Mutating a nanobody against an archaeal transcription elongation factor

The target is a transcription elongation factor, or possibly one domain of it, from unclassified Candidatus Bathyarchaeota. The site lies mostly on its strands, with neighbouring loops and a little helix.

Target sequence: MGRRRRKVVKIVKKKLPVFFLCPRCGKNAVRVIMNKKLGRASVICGFCNLSASFEISPTMAPVDAYCLFVDNYYGMGGHEEVAAREG

The binder is a nanobody, and it starts as: QVQLQESGGGLVQAGGSLRLSCAASGTTSSNYEMGWYRQAPGKEREFVAAIFNRGSTSYADSVKGRFTISRDNAKNTVYLQMNSLKPEDTAVYYCAVLEFGDDSYESHVYWGQGTQVTVSS

Modelled complex:
């Protein structure tokens, strides 16, 4: 019974998930959920559950909200004196 | 179907405190955010505070340091402790639940009926 090796189903296309690198756990598991009607984005790591939400403008893309997420992470508990490292 | 019931609104003098409660029933996602939005007369609804089901919080700049969002896991209830209230905090306060799907780029939002907060000078 070798009917078909792969099934291609005609489906209604959705946007494919885009995952970003988590600044805490390092997994490619961060997703951005944009709610343009509310003017907010929710950003969640599916692996370690690091999460935050942010005000967004109508022109922001998911990557922009991800950048806020990374900045927020380093501002919350990862803040450091860059001068000490002279980097 | 998520249903939300707000309580705790009322009239308070400037500088006073109120505690809002929002009890949620019927949540079906393990991945959601509960929060508070407010709408003053003639203004658009604006974000106040949110808490993820795992405890992360977010606040509008106008309420940071004065308002605290918290949750009671046993009652599926979130609270908004509002201290140092100002006349500009006067609004109808709405509880919201934002549920997230695995493949969704949008959240599903459920709204409460609202509770009035009035701060007199």
């Amino acid at each position: 019974m070798g009917r078909r090796r792969r099934k291609v189903v005609k489906i209604v296309k959705k946007k494919l998930p885009v995952f970003f690198l988590c600044p805490r756990c390092g997994k490619n598991a961060v997703r951005v959920i944009m709610n343009k009607k509310l003017g907010r984005a929710s950003v969640i790591c599916g692996f370690c559950n690091l999460s935050a939400s942010f005000e967004i403008s109508p022109t922001m893309a998911p990557v922009d909200a991800y950048c806020l997420f990374v900045d927020n992470y380093y501002g919350m508990g990862g803040h450091e004196e860059v001068a000490a490292r002279e980097g | 179907q998520v249903q939300l019931q707000e309580s705790g609104g009322g009239l308070v003098q400037a500088g006073g405190s109120l505690r809002l409660s929002c009890a949620a029933s019927g949540t079906t996602s393990s991945n959601y955010e509960m929060g508070w939005y407010r709408q003053a007369p003639g203004k658009e609804r604006e974000f106040v505070a949110a808490i993820f089901n795992r405890g992360s919080t977010s606040y509008a700049d106008s309420v940071k340091g004065r308002f605290t969002i918290s949750r009671d896991n046993a009652k599926n209830t979130v609270y908004l402790q509002m201290n140092s209230l100002k006349p500009e905090d006067t609004a109808v306060y709405y509880c919201a639940v934002l549920e997230f799907g695995d493949d969704s780029y949008e959240s599903h939002v459920y709204w409460g009926q609202g509770t009035q907060v009035t701060v007199s000078s």

Residues are numbered sequentially along each chain, not by an antibody scheme, and every mutation is in the binder. Nothing here is measured: the structures are predicted, and each effect comes from comparing the computed interfaces.

1. Problem: In CDR1, E33 hydrogen-bonds to target S42 and S53; in CDR2, S58 bonds to target R40 and the S53 backbone. Would E33F+S58D tighten or loosen the grip on the target? Solution: Loosen it greatly, the prediction says, with no reliable pose. Phenylalanine cannot replace glutamate's hydrogen bonds, though this pair cannot show which mutation is responsible.

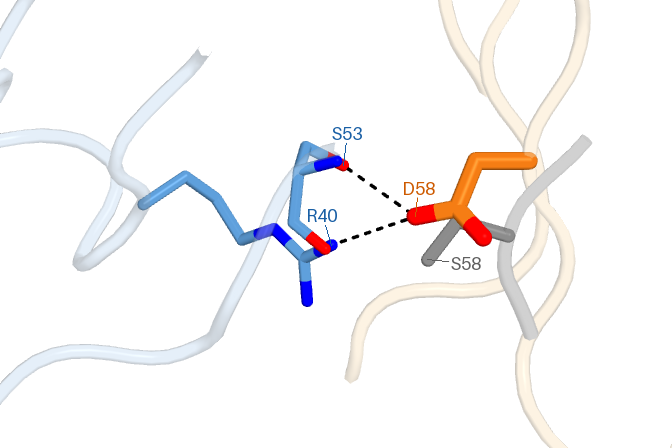
S58D beside target R40 and S53, with the old side chain gray, the new one orange and target residues blue. Throughout, dashed lines are the polar contacts of just the one model drawn; the description keeps to bonds found in a majority of the models.

2. Problem: L98 in CDR3 rests against target L38, while E33 bonds to the target serines. Could you tell me whether E33M+L98G improves affinity? Solution: No, predicted affinity drops sharply, and the binder finds no convincing placement. Methionine gives up the carboxylate and glycine removes a hydrophobic contact; either could matter.

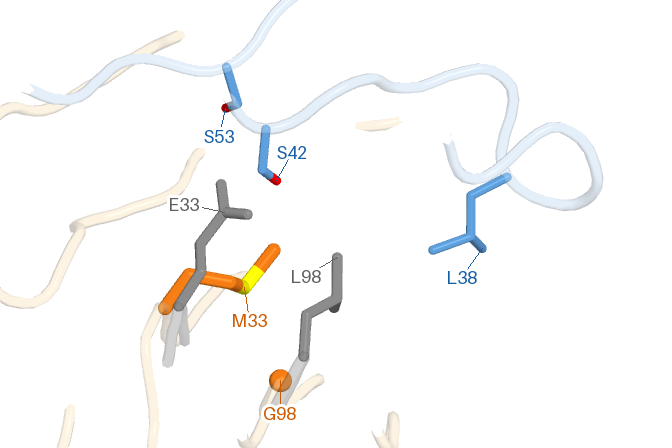
E33M+L98G, laid onto the earlier pose, with target L38, S42 and S53.

3. Problem: S58 bonds to target R40 and S53, and S104 in CDR3 only grazes target R31 and I33. Does S58T+S104N reduce the binder's hold? Solution: No, the modelled hold is about the same, and the starting design stays. T58 merely brushes its partners, and N104 skims target R31. Binder Y105 trades target K15 and L16 for P62. The hydrogen bonds of S58 appear dispensable.

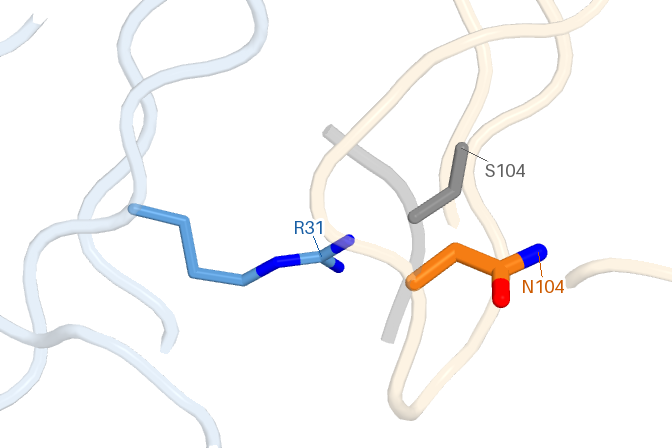
S104N beside target R31.

4. Problem: S58 faces target R40, and L98 meets target L38. Should I expect S58K+L98K to leave binding intact, or change it? Solution: Expect a change, much for the worse, with no trustworthy pose. One lysine would sit near a positive arginine and the other would put charge against a leucine, so both are plausible causes.

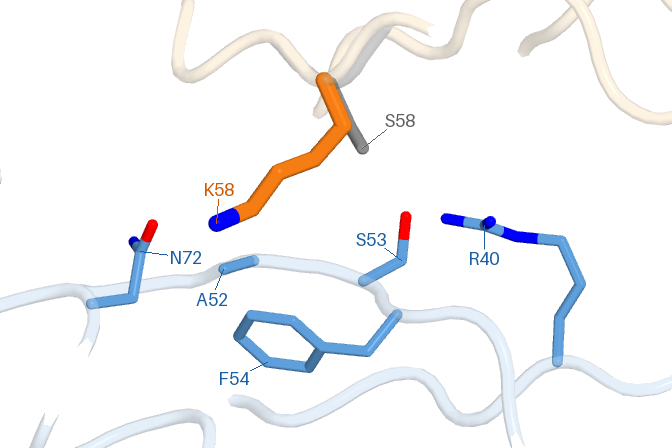
S58K, laid onto the earlier pose, near target R40, S53 and F54.

5. Problem: S107 in CDR3 hydrogen-bonds to target N35, as S58 does to target R40. Is it correct to say that S58D+S107T outperforms the running best? Solution: Incorrect; it is predicted to underperform badly and lacks a dependable pose. Threonine's extra methyl might crowd position 107, but the two mutations cannot be separated here.

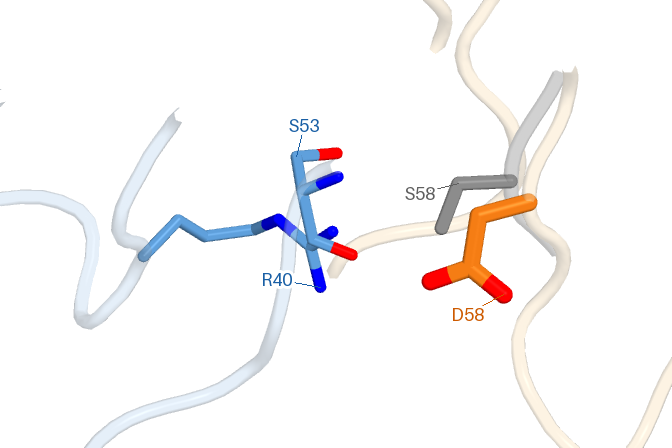
S58D, laid onto the earlier pose, with target R40 and S53.

6. Problem: D102 in CDR3 lightly touches target R31, and S107 bonds to target N35. How would you describe the impact of D102Y+S107T on binding? Solution: Negative, by the prediction. The Y102 backbone gains a bond to target R31, but T107 loses the bond to N35, and binder Y105 leaves target K15 and L16. Poor fit of the branched threonine is one possible reason.

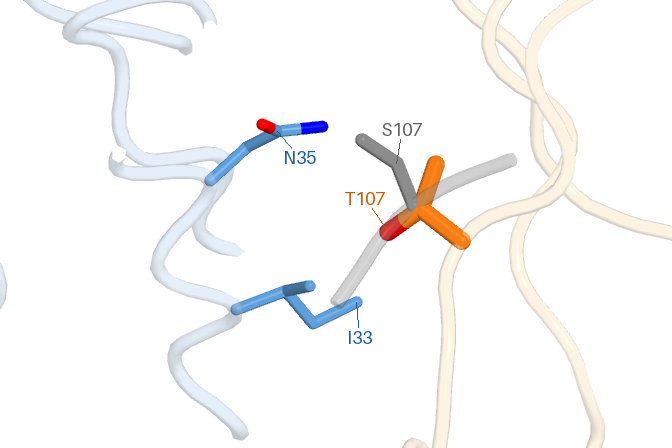
S107T with target I33 and N35.

7. Problem: E106 in CDR3 makes only glancing contact with target I33, while S58 bonds to target R40 and S53. Would S58D+E106M tighten or loosen the grip? Solution: Loosen it considerably in the model, which settles on no clear pose. The old contacts do little to explain so large a loss.

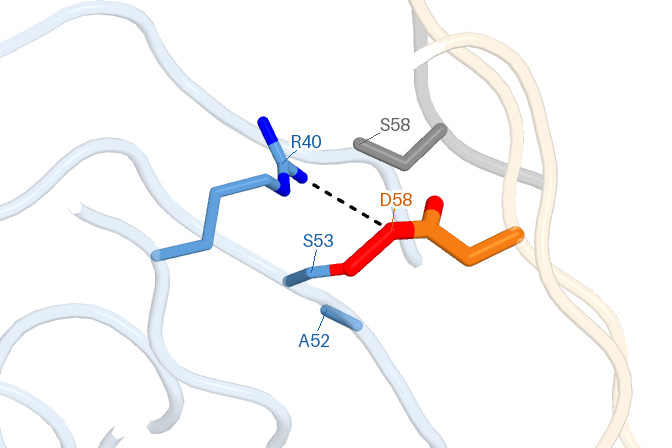
S58D with target R40, A52 and S53.

8. Problem: In CDR2, F52 lies across target S42, I44 and S51 through S53, and R54 bonds to target N49. Could you tell me whether F52L+R54S improves affinity? Solution: Yes, computed affinity improves, and this becomes the running best. L52 keeps target S51 through S53, and S54 bonds to target S51. Binder E33 gains a salt bridge with target R40 and framework F47 reaches target E55, though binder Y37 and Y105 shed some contacts. The smaller pair may let CDR2 settle more comfortably on the strand.

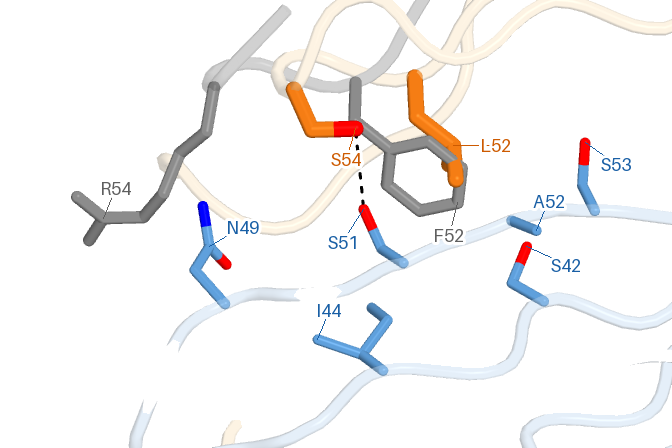
F52L+R54S with target S42, I44, N49 and S51 through S53.

9. Problem: S54 now bonds to target S51, and its CDR2 neighbour S56 bonds to that residue's backbone. Does S54R+S56R reduce the hold? Solution: Yes, the predicted hold is greatly reduced, with no credible pose. The starting design accommodates R54, so suspicion falls on crowding by R56, or on two positive charges so close together.

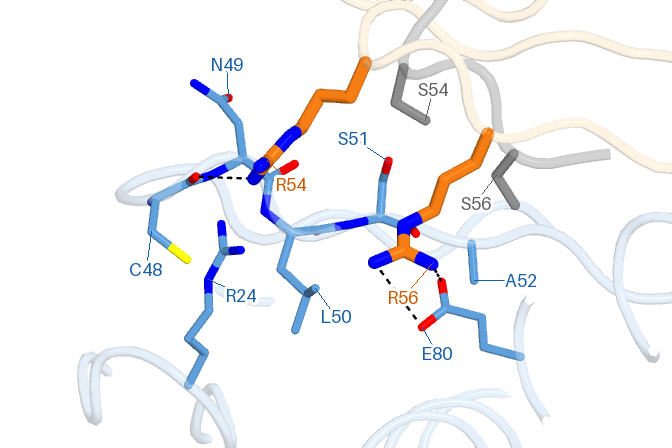
S54R+S56R near target N49, L50, S51 and A52.

10. Problem: L98 contacts target L38, and Y105 in CDR3 pairs backbone to backbone with target M34. Should I expect L98F+Y105E to leave binding intact, or change it? Solution: Expect a large change for the worse; the placement becomes uncertain. Phenylalanine may overfill the space at 98, and glutamate cannot supply tyrosine's aromatic surface.

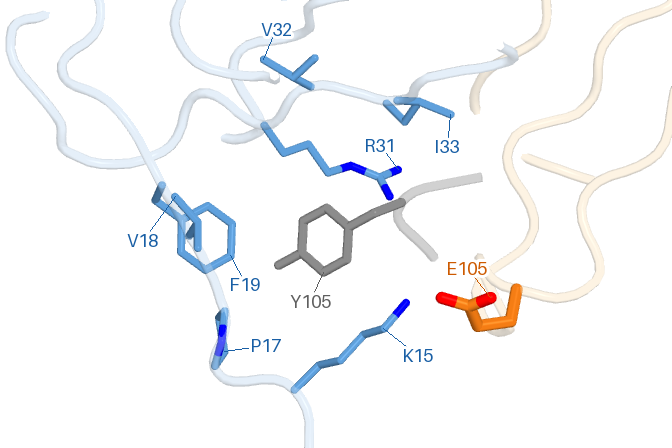
Y105E, laid onto the earlier pose, near target P17, V18 and V32.

11. Problem: E33 forms a salt bridge with target R40 and bonds to target S42 and S53; the D102 backbone bonds to target R31. Is it correct to say that E33D+D102Y outperforms the running best? Solution: Incorrect; its modelled performance is far lower, without a reliable pose. Y102 allows a pose in variant 6, which hints that aspartate at 33 is too short despite its matching charge.

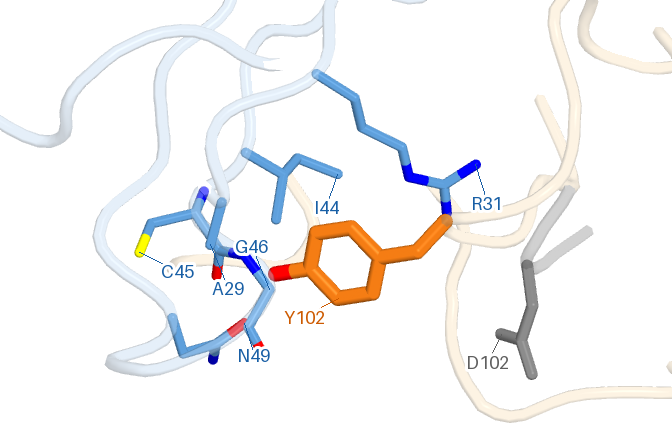
D102Y, laid onto the earlier pose, near target R31, I44 and N49.

12. Problem: Y105 has its backbone pairing with target M34, and V109 in CDR3 leans on target L38. How would you describe the impact of Y105P+V109Y? Solution: Strongly negative, the prediction suggests, and no pose is convincing. Proline lacks a backbone NH and could distort the pairing, while tyrosine may be too bulky at 109.

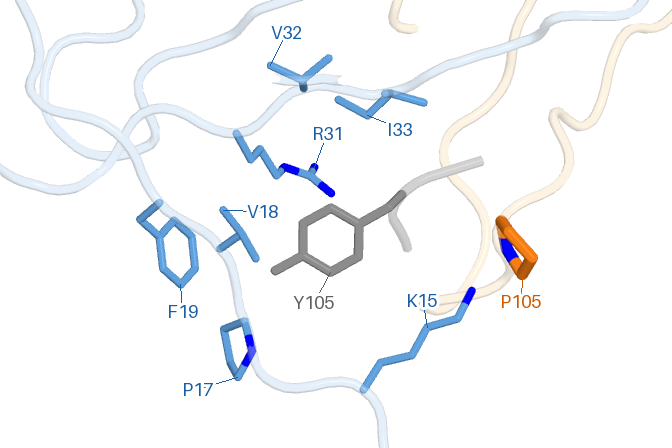
Y105P, laid onto the earlier pose, near target P17, V18 and V32.

13. Problem: S58 still hydrogen-bonds to target R40. Would S58D alone tighten or loosen the grip? Solution: Tighten it, as modelled, and the mutation is carried forward. D58 forms a salt bridge with target R40 and nestles against S53, so charge pairing probably helps. Binder L98 also reaches target R40, and the binder S107 backbone bonds to target N35. The earlier losses with S58D may therefore reflect its companion mutations or the older CDR2.

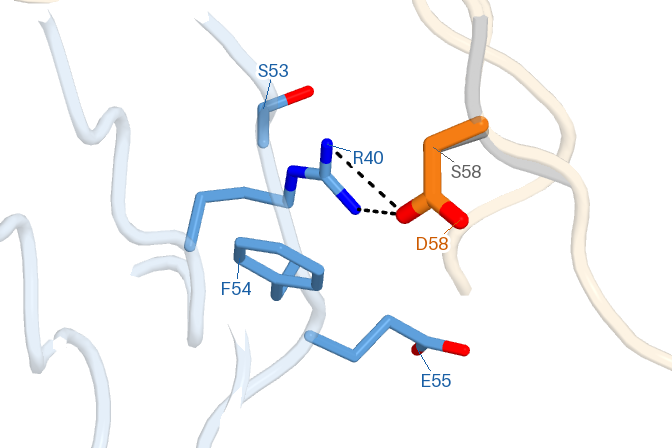
S58D with target R40, S53, F54 and E55.

14. Problem: S54 bonds to target S51, and E106 now has a salt bridge with target K15. Could you tell me whether S54I+E106G improves affinity? Solution: No, predicted affinity drops steeply. I54 lies against target N49 and S51 without the hydrogen bond, G106 makes no lasting contact, and binder D102 loses its bond to target R31. The missing polar links, or a floppier CDR3, could account for it.

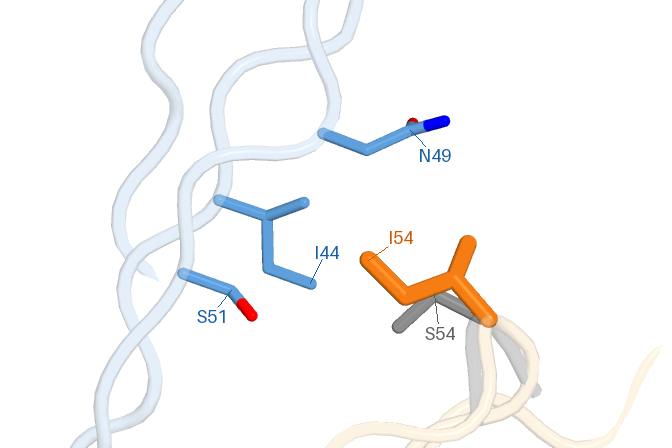
S54I with target I44, N49 and S51, the old binder laid onto the new pose.

15. Problem: L98 now sits against both L38 and R40 of the target. Does L98W reduce the hold? Solution: Yes, the computed hold is much weaker, and the pose is no longer dependable. Tryptophan is probably too large. Since variants with glycine, lysine or phenylalanine here also fare badly, the spot seems to suit a medium aliphatic side chain.

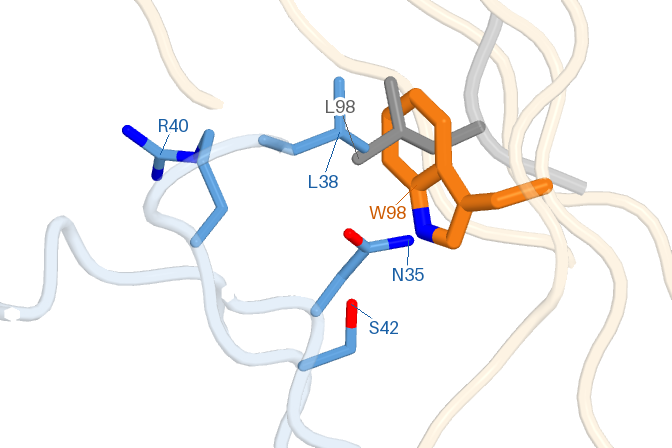
L98W among target N35, L38, R40 and S42.

16. Problem: E33 engages target R40, S42 and S53. Should I expect E33T to leave binding intact, or change it? Solution: Expect it to worsen greatly, with no clear pose. This lone mutation isolates position 33: threonine is polar, but apparently lacks the reach and carboxylate needed to serve these partners.

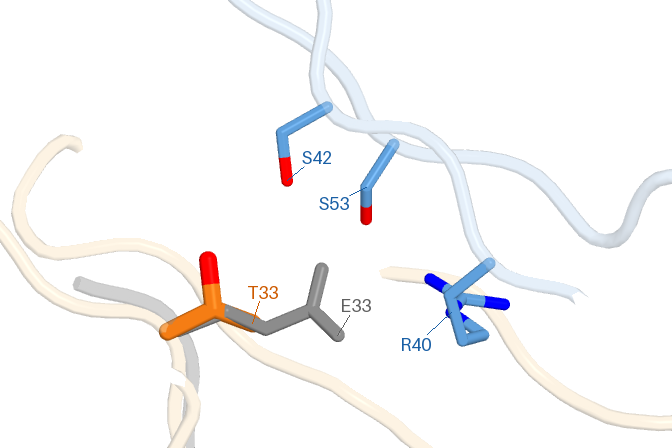
E33T, laid onto the earlier pose, with target R40, S42 and S53.

17. Problem: S107 bonds through its backbone to target N35. Is it correct to say that S107I outperforms the running best? Solution: Incorrect; it is predicted to fall far behind. I107 presses against target I33 and N35, but the hydrogen bond goes. Binder E33 and L52 lose target S53, and binder L98 loses target R40. As suspected with threonine, a branched side chain may wedge the backbone away.

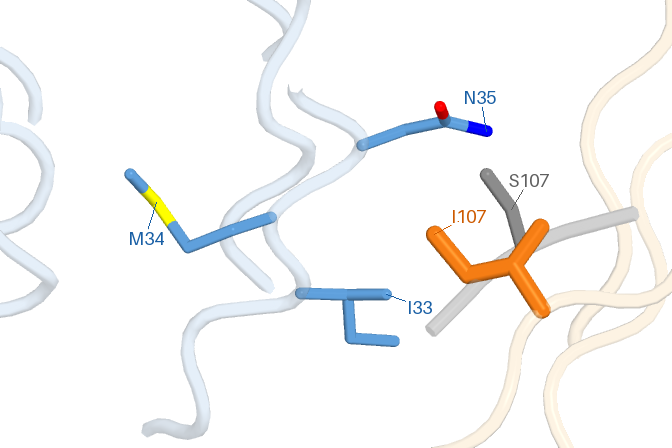
S107I with target I33, M34 and N35.

18. Problem: D58 has its salt bridge with target R40 and touches target S53; G101 in CDR3 bonds through its backbone to target R31. How would you describe the impact of D58T+G101L? Solution: Positive in the prediction, giving a new running best. The pose shifts: L101 keeps the backbone bond, and binder Y32 in CDR1 settles onto target I33, S42 and I44. T58 only skims the target, and the salt bridges from both 58 and 33 to target R40 disappear. The new aromatic packing may outweigh them, though neither mutation can be credited alone.

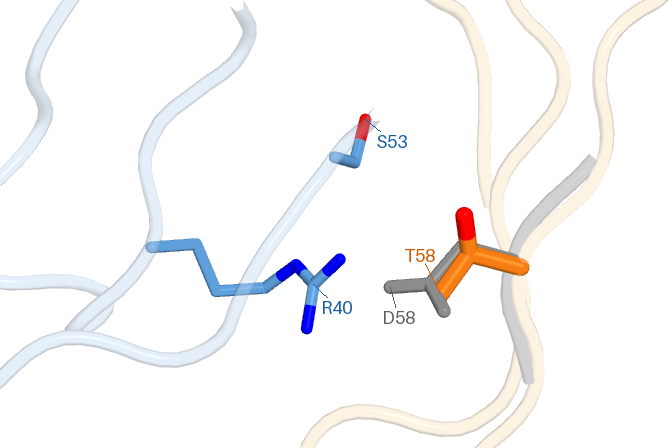
D58T with target R40 and S53, the old binder laid onto the new pose.

19. Problem: In the shifted pose, E33 retains just its bond to target S42. Would E33T now tighten or loosen the grip? Solution: Loosen it severely, according to the model, again leaving no reliable pose. Glutamate's value evidently goes beyond the salt bridge, and may lie in reaching target S42.

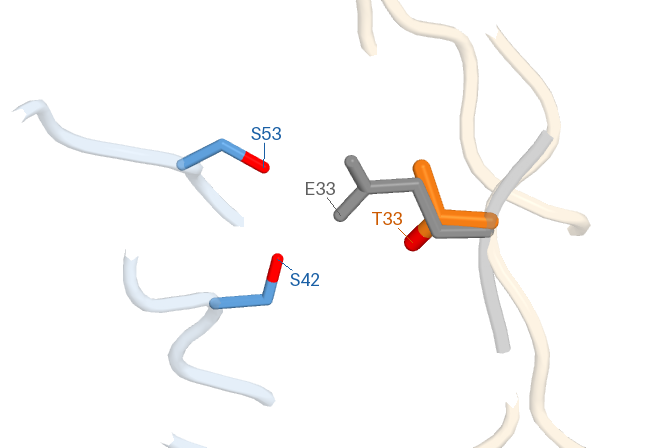
E33T, laid onto the earlier pose, with target S42 and S53.

The best design overall is variant 18, which carries F52L+R54S+S58T+G101L relative to the start. It is predicted to bind far better than the starting design, with a confidently modelled interface.

Final sequence: QVQLQESGGGLVQAGGSLRLSCAASGTTSSNYEMGWYRQAPGKEREFVAAILNSGSTTYADSVKGRFTISRDNAKNTVYLQMNSLKPEDTAVYYCAVLEFLDDSYESHVYWGQGTQVTVSS

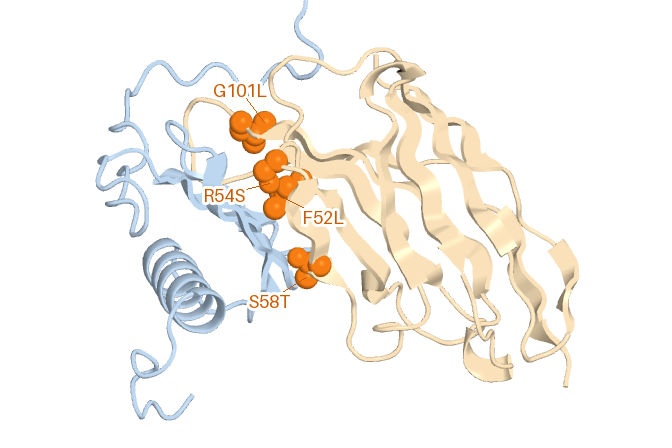
The final complex, with the target pale blue, the binder pale orange and the side chains that differ from the start as orange spheres.

What does this target want from a binder? The predictions most clearly favor glutamate at 33, reaching target S42; leucine at 98, against target L38; and a small serine at 107, bonding to target M34 and N35. Binder Y37, V109 and W111 complete the hydrophobic cover around target L38. Aromatic side chains supply further packing: Y32 on target I33, S42 and I44, F47 on target R40, F100 on target R31 and I33, and Y105 on target P17, V32 and P62. The backbones of binder L101 and Y105 bond to target R31 and M34, respectively.

In CDR2, the predictions favor a compact set, L52, S54 and S56, around target S51, though the evidence comes from paired mutations. Position 58 is more accommodating: serine, threonine and aspartate all appear in well-placed designs, and a salt bridge to target R40 seems helpful but optional.

The predictions argue against replacing E33, enlarging L98 or putting a branched side chain at 107. Less certainly, they also disfavor added positive charge at 56 or 58 and the replacement of Y105 or E106.